# Tuning a minibinder against an anti-sigma factor antagonist

The target is an anti-sigma factor antagonist from Streptomycetaceae: MARATVFALRGELDHHSAVQLAEAADAALAGPRLQPLLVIDCADLDFCDSTGISTLVTIHQRLSARGGVLRLAAVPGSVARVFGLTGLDQAIGVFATAQRALADTLHPPTGDIPSSAPAARERQVEGR

The starting binder has 63 residues: PSPLFRLFLAAIEAGDVQAANEYLILIVSLSDDPELVREAGEKFNKFYDENKKDYKPLKISVN

This is the structural model for those sequences.
């Protein structure tokens, strides 16, 4: 089983408190055991401002540089919207629940269609 | 000024922290004008600090 760390957030992630999250993430990165997956669970988070979002992106960049992965769970609608508009959700997985974010580590996706099948099949078909 | 910045300022004038926050998030994420982003951020932080009635500290549970 891949190892994962879960940060369950409560209260407000804002320009006063974002450093607290950044320091917690840095501590997880500095440990003698690098965790390949960090899930930040926002289900009980009451507020997130633009500083909070920037901190999440910075955490993603630091984890990625060390071969780790950041996933987000139950983010506020405003965060999810901006991630969709900017394409950040292509780099940072966003999940409805922490359980789903953890399960995706355990069951690597085969569901996204890679390249292949329709084009290959069409080449097989029919004489002219 | 940009339409997002005008909506942001109107939300501040109305005392609407949630709306101002949502407009600022969009400004920071979509604008290519770093001075506008800096100005909007400073203005929001002052407005937020002056209008926040109930502070809920961030708590992080690690498992």
């Amino acid at each position: 089983m891949a190892r994962a760390t879960v940060f369950a957030l409560r209260g407000e992630l804002d320009h006063h408190s974002a450093v607290q999250l950044a320091e917690a993430a840095d501590a997880a990165l500095a440990g003698p055991r690098l965790q390949p997956l960090l899930v930040i669970d926002c289900a009980d988070l009451d507020f997130c401002d633009s500083t909070g979002i920037s901190t999440l992106v910075t955490i993603h960049q630091r984890l990625s540089a060390r071969g780790g992965v950041l996933r987000l769970a139950a983010v506020p609608g405003s965060v999810a919207r901006v991630f969709g508009l900017t394409g950040l959700d292509q780099a940072i997985g966003v999940f409805a629940t922490a359980q789903r974010a953890l399960a995706d580590t355990l069951h690597p996706p085969t569901g996204d269609i890679p390249s292949s099948a329709p084009a290959a099949r069409e080449r097989q078909v029919e004489g002219r | 000024p940009s339409p997002l910045f005008r909506l942001f300022l109107a939300a501040i004038e109305a005392g609407d922290v949630q709306a101002a926050n949502e407009y600022l998030i969009l400004i920071v994420s979509l604008s290519d004008d770093p001075e506008l982003v800096r100005e909007a951020g400073e203005k929001f932080n002052k407005f937020y600090d002056e209008n926040k009635k109930d502070y809920k500290p961030l708590k992080i549970s690690v498992n």

The site has three parts. The binder's second helix lies against target Phe47 through Ile53 and nearby Val82. Its third helix and the following loop meet a polar target loop carrying Glu12, Asp14, His15 and His16. Finally, its tail pairs as a strand with the target backbone at Val6, Ala8 and Arg10.

All structures and binding outcomes here are computed predictions, not measurements. Each mutant is made from the template, meaning the best design so far, and mutations always refer to the binder.

## 1. F44M and L58I

This pair is predicted to bind far worse, so the template stays. Binder Phe44 only grazes target Phe47 and Asp49, and methionine finds no lasting contact. In the binder loop, Ile58 reaches target Leu9 but gives up leucine's packing on Glu12 and backbone hydrogen bond to Gln20. Binder Lys56 also loses its backbone pairing with target Glu12. A disturbed loop may be responsible, but neither mutation is isolated.

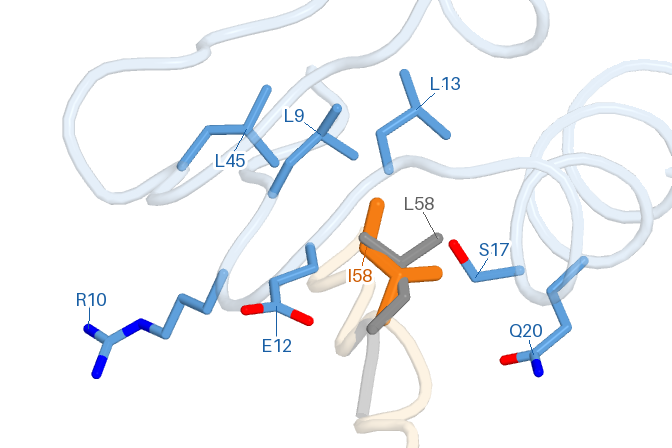
L58I among target Leu9, Glu12, Leu13 and Gln20, with the old side chain gray, the new one orange and target residues blue. In every panel, a dashed line is a polar contact in that particular model; a bond that most other predictions lack is treated as absent in the text.

## 2. Y55L and L58E

Together these mutations are predicted to be very harmful, and both are dropped. Binder position 55 loses its faint touch on the polar target loop. Glu58 abandons leucine's contacts with target Glu12, Leu13, Ser17 and Gln20 and rests against Gly11. A carboxylate probably suits that partly greasy, partly acidic spot poorly, although Y55L may contribute.

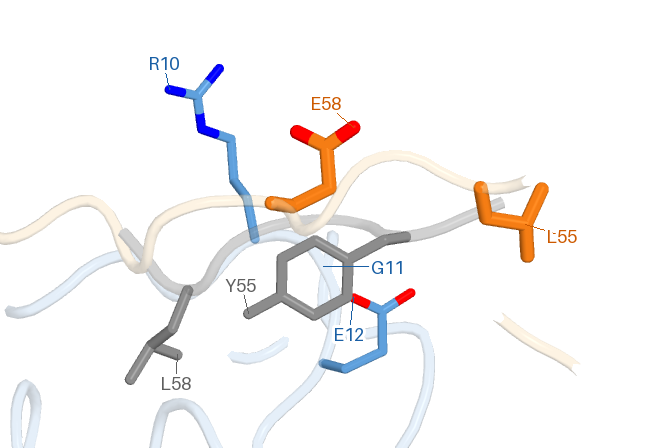
L58E and Y55L near target Arg10, Gly11 and Glu12, with the old binder overlaid on the new pose.

## 3. L24E

L24E is predicted to bind better and becomes the template. On the binder's second helix, leucine simply leans against target Ser50, whereas glutamate hydrogen-bonds to it. A polar partner plausibly serves that hydroxyl better. Meanwhile binder Glu22 shifts from target Ser78 to Arg81 and Leu85, and binder Phe44 settles onto target Phe47.

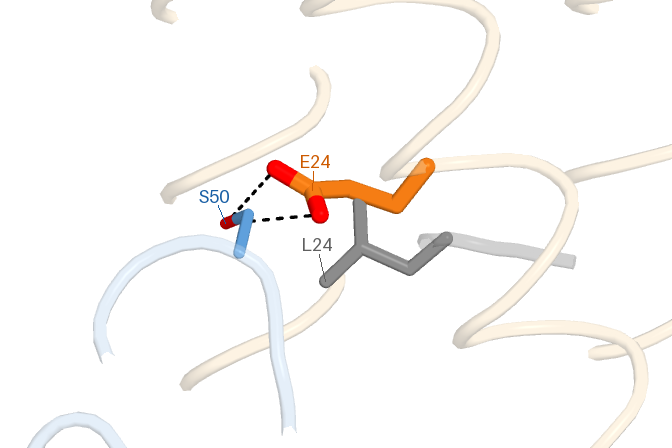
L24E beside target Ser50.

## 4. D49E and S61K

The pair is predicted to be harmless but offers no gain, so it is not kept. Binder Asp49 hydrogen-bonds to target His15 and His16, while the longer glutamate engages only His16. Binder position 61 pairs with target Ala8 through its backbone, which lysine does equally well.

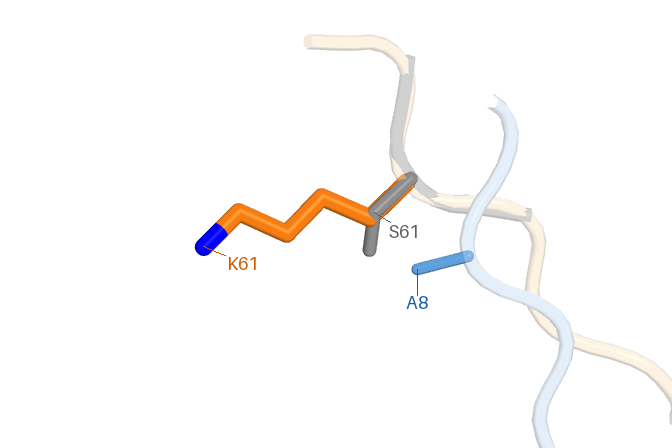
S61K next to target Ala8.

## 5. L58R

Arginine here is predicted to bind worse, and leucine stays. Binder Leu58 nestles against target Glu12, Ser17 and Gln20, but Arg58 only brushes Arg10 and Gln20. Binder Tyr48 and Tyr55 also lose contacts with the polar target loop. This single mutation suggests that the spot prefers a compact hydrophobic group to a long, charged one.

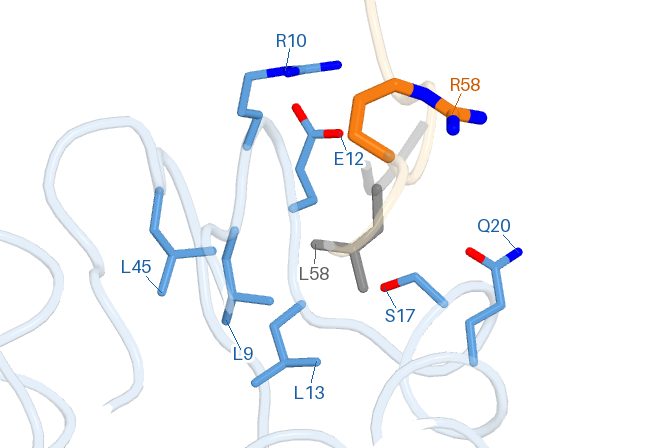
L58R with target Arg10, Glu12, Ser17 and Gln20.

## 6. N21I and K52T

This mutant is predicted to bind much worse and is discarded. Binder Ile21 still sits against target Phe47 and Asp49, but lacks the amide with which asparagine hydrogen-bonds to the backbone of target Cys48. In the binder loop, the short Thr52 loses lysine's hydrogen bond to target His16. Either loss could matter.

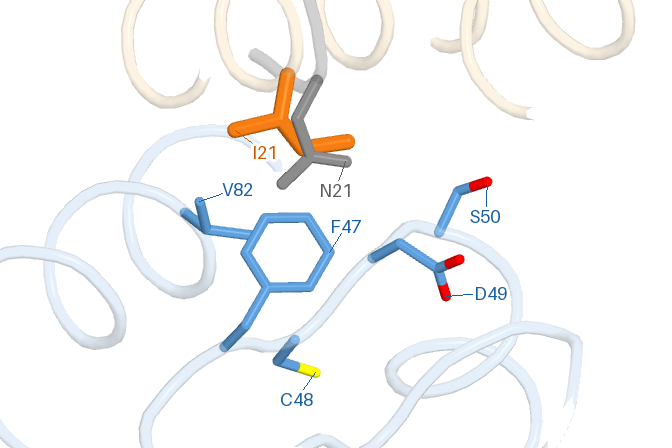
N21I against target Phe47, Cys48 and Asp49.

## 7. L26Q

L26Q is predicted to be harmless, leaving the template unchanged. Both side chains touch target Leu85 from the second helix, so that contact apparently does not require a fully hydrophobic residue.

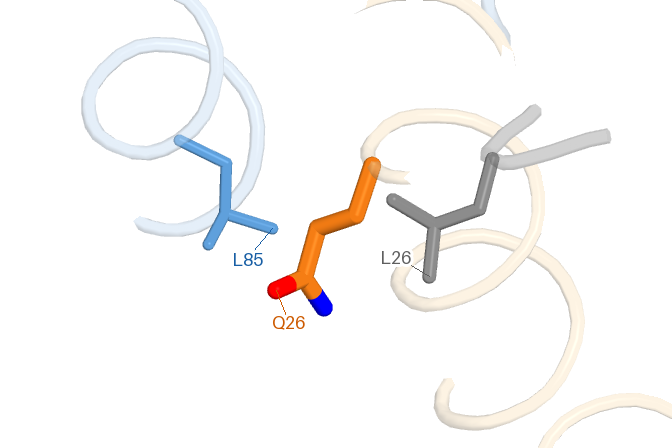
L26Q beside target Leu85.

## 8. K59E and S61A

The mutant is predicted to bind about as well as the template and is not adopted. Both binder strand positions keep their backbone hydrogen bonds, to target Arg10 and Ala8 respectively. Glu59 also lies against that arginine, but the opposite charges bring no evident reward.

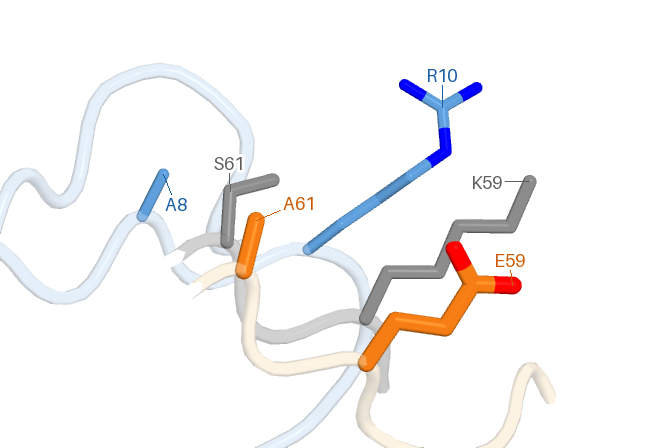
K59E and S61A along target Arg10 and Ala8.

## 9. I25L and Y55F

These conservative mutations are predicted to be harmless, and neither is carried forward. Binder Leu25 keeps target Ser50 and Val82 but lets go of Asp49 and Ile53. Without a hydroxyl, binder Phe55 loses the hydrogen bond to target Asp14 and moves against His16. A salt bridge from binder Lys52 to target Glu12 returns and may compensate.

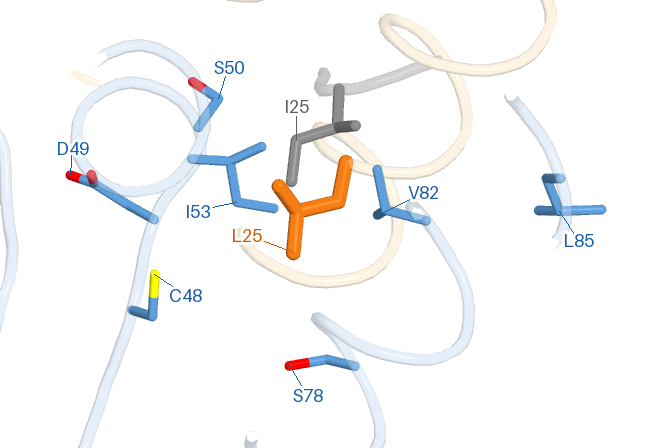
I25L among target Asp49, Ser50, Ile53 and Val82.

## 10. L30F

Binding is predicted to be essentially unchanged, so the template stands. Binder Leu30 has no stable target contact, and the larger ring only skims target Leu85, presumably burying too little surface to matter.

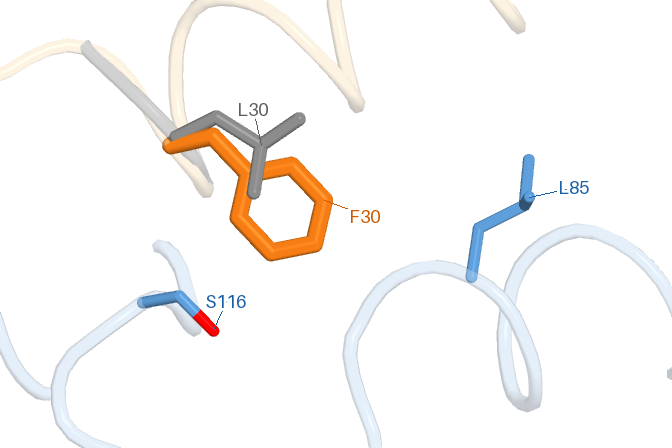
L30F near target Leu85 and Ser116, with the old binder superposed on the new pose.

## 11. S29F and K56R

This combination is predicted to be helpful, and both mutations enter the template. Binder Ser29 hardly reaches target Thr86, whereas phenylalanine covers Ser50, Ile53 and Val82. Binder Arg56 retains lysine's backbone pairing with target Glu12 and salt bridge to Asp46, adding a hydrogen bond to the former and packing on the latter. Burying the hydrophobic patch is an attractive explanation, but this mutant cannot separate the two effects.

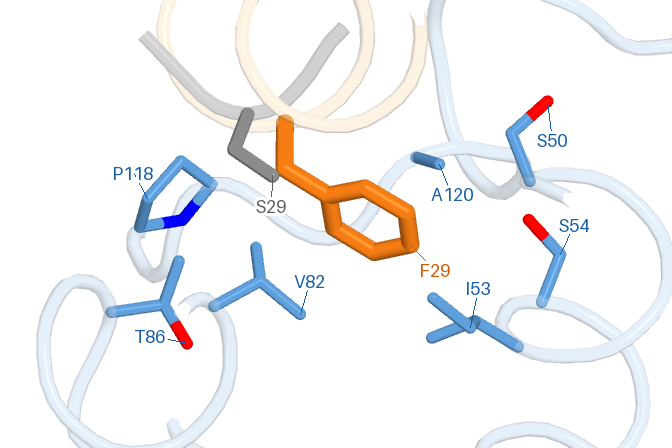
S29F by target Ser50, Ile53, Val82 and Thr86, with the old binder overlaid on the new pose.

## 12. K52R

K52R is predicted to be harmless, no more, and lysine stays. Binder Lys52 forms a salt bridge with target Glu12. Arginine's broader guanidinium keeps it, bridges to target Asp14 and hydrogen-bonds to His16. The cost of desolvating and ordering these groups may cancel the gain.

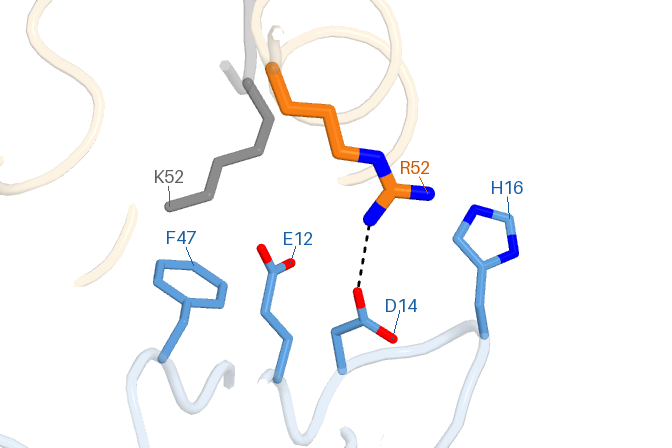
K52R facing target Glu12, Asp14 and His16.

## 13. I25V and R56P

The pair is predicted to be harmful and is set aside. The smaller binder Val25 loses target Asp49 while keeping Ser50, Ile53 and Val82. Proline has neither a backbone NH nor a charge, and binder position 56 loses its hold on target Glu12 and Asp46. That looks like the larger cost, though it is not tested alone.

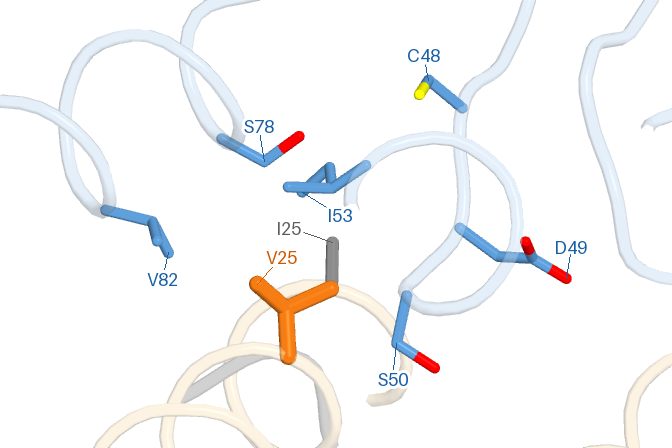
I25V with target Asp49, Ser50, Ile53 and Val82.

## 14. V17I and R56K

This mutant is predicted to bind better and takes over as template. Binder Val17 makes no steady contact, and isoleucine just grazes target Phe47. The restored Lys56 keeps arginine's interactions with target Glu12 and Asp46 and also touches Gly11, while binder Tyr55 gains target His16. These small changes do not clearly explain the improvement.

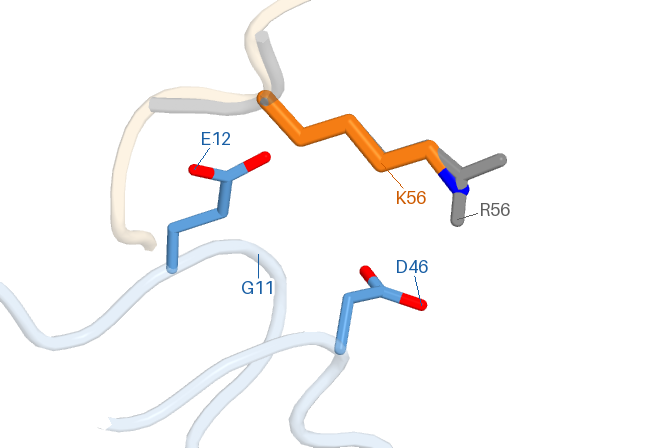
R56K beside target Gly11, Glu12 and Asp46.

## 15. L58V

Valine is predicted to be harmless here, and the template keeps leucine. Binder Val58 holds target Leu13 and Ser17, trades Gln20 for Leu9, and pairs with the Glu12 backbone. A smaller, beta-branched hydrophobic residue can evidently fit.

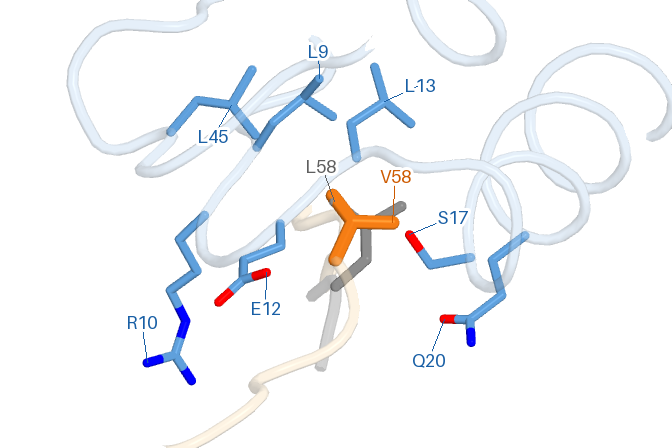
L58V among target Leu9, Glu12, Leu13, Ser17 and Gln20.

## 16. N21L and E22G

Jointly these are predicted to be very harmful, and neither is kept. Binder Leu21 preserves packing on target Phe47 and Asp49 but loses the Cys48 hydrogen bond, just as isoleucine does. Binder Glu22 has little target contact to lose, although glycine could destabilize the helix. The shared loss in mutants 6 and 16 points to Asn21 without proving it.

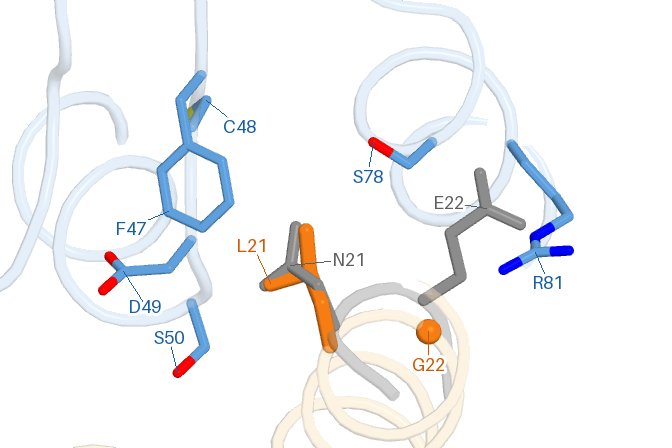
N21L and E22G near target Phe47, Cys48, Asp49 and Arg81.

## 17. L58I and I60L

This exchange of isomers is predicted to bind worse, so the template stays. Binder Ile58 again trades target Glu12 for Leu9, and in the strand, Leu60 trades target Gln20 for Ala24. Binder Tyr48 switches its hydrogen bond from target Glu12 to Asp14, and binder Tyr55 loses contacts with both. Since valine is tolerated at 58, branching alone is an unlikely explanation.

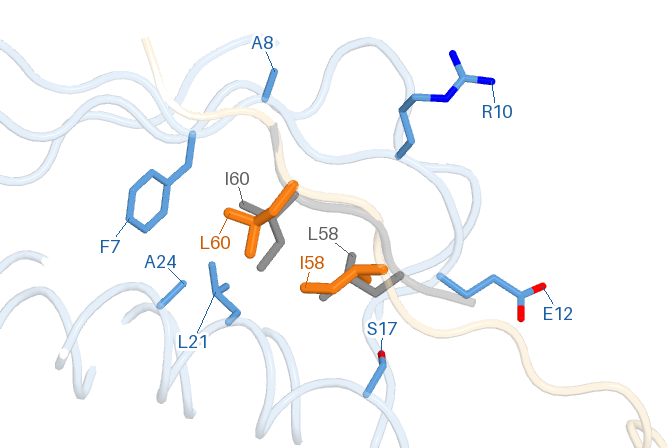
L58I and I60L with target Phe7, Glu12, Ser17, Leu21 and Ala24.

## The resulting design

The best design is mutant 14, which differs from the start by V17I, L24E and S29F and is predicted to bind far better: PSPLFRLFLAAIEAGDIQAANEYEILIVFLSDDPELVREAGEKFNKFYDENKKDYKPLKISVN

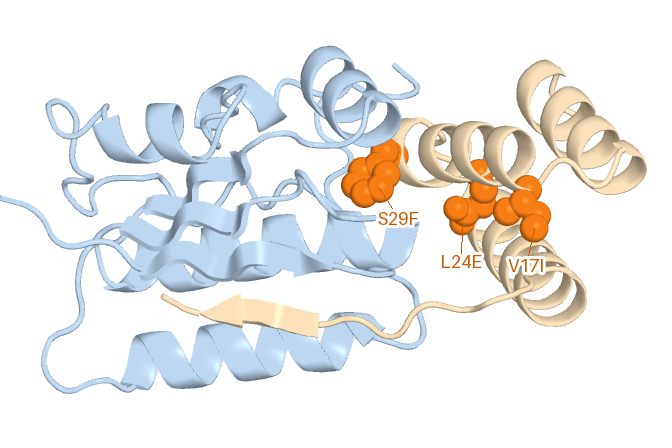
The final complex, with the target pale blue, the binder pale orange and side chains changed from the start as orange spheres.

## What this target wants

On the binder's second helix, the predictions favor precise polar contacts beside hydrophobic cover. Glu24, hydrogen-bonded to target Ser50, is the only gain shown by a single mutation. Binder Asn21 supplies an amide to the target Cys48 backbone, while aliphatic Ile25 and aromatic Phe29 cover target Ile53 and Val82. The role of binder Ile17 remains unclear.

Along the polar target loop, the favored design keeps hydrogen-bonding side chains at binder positions 45, 48 and 49. It also has a positive residue at 56, with a free backbone NH, to engage target Asp46 and Glu12. Binder position 58 does best with leucine or valine, and Ile60 lies against target Phe7, Leu9 and Leu21. Binder strand positions 59 and 61 work through their backbones and tolerate the replacements tried.

The predictions argue against charge at binder position 58 and, less certainly because the mutations come in pairs, against isoleucine there, proline at 56 and aliphatic replacements for Asn21. Extra bulk at 30 and extra polar contacts at 52 bring no predicted benefit.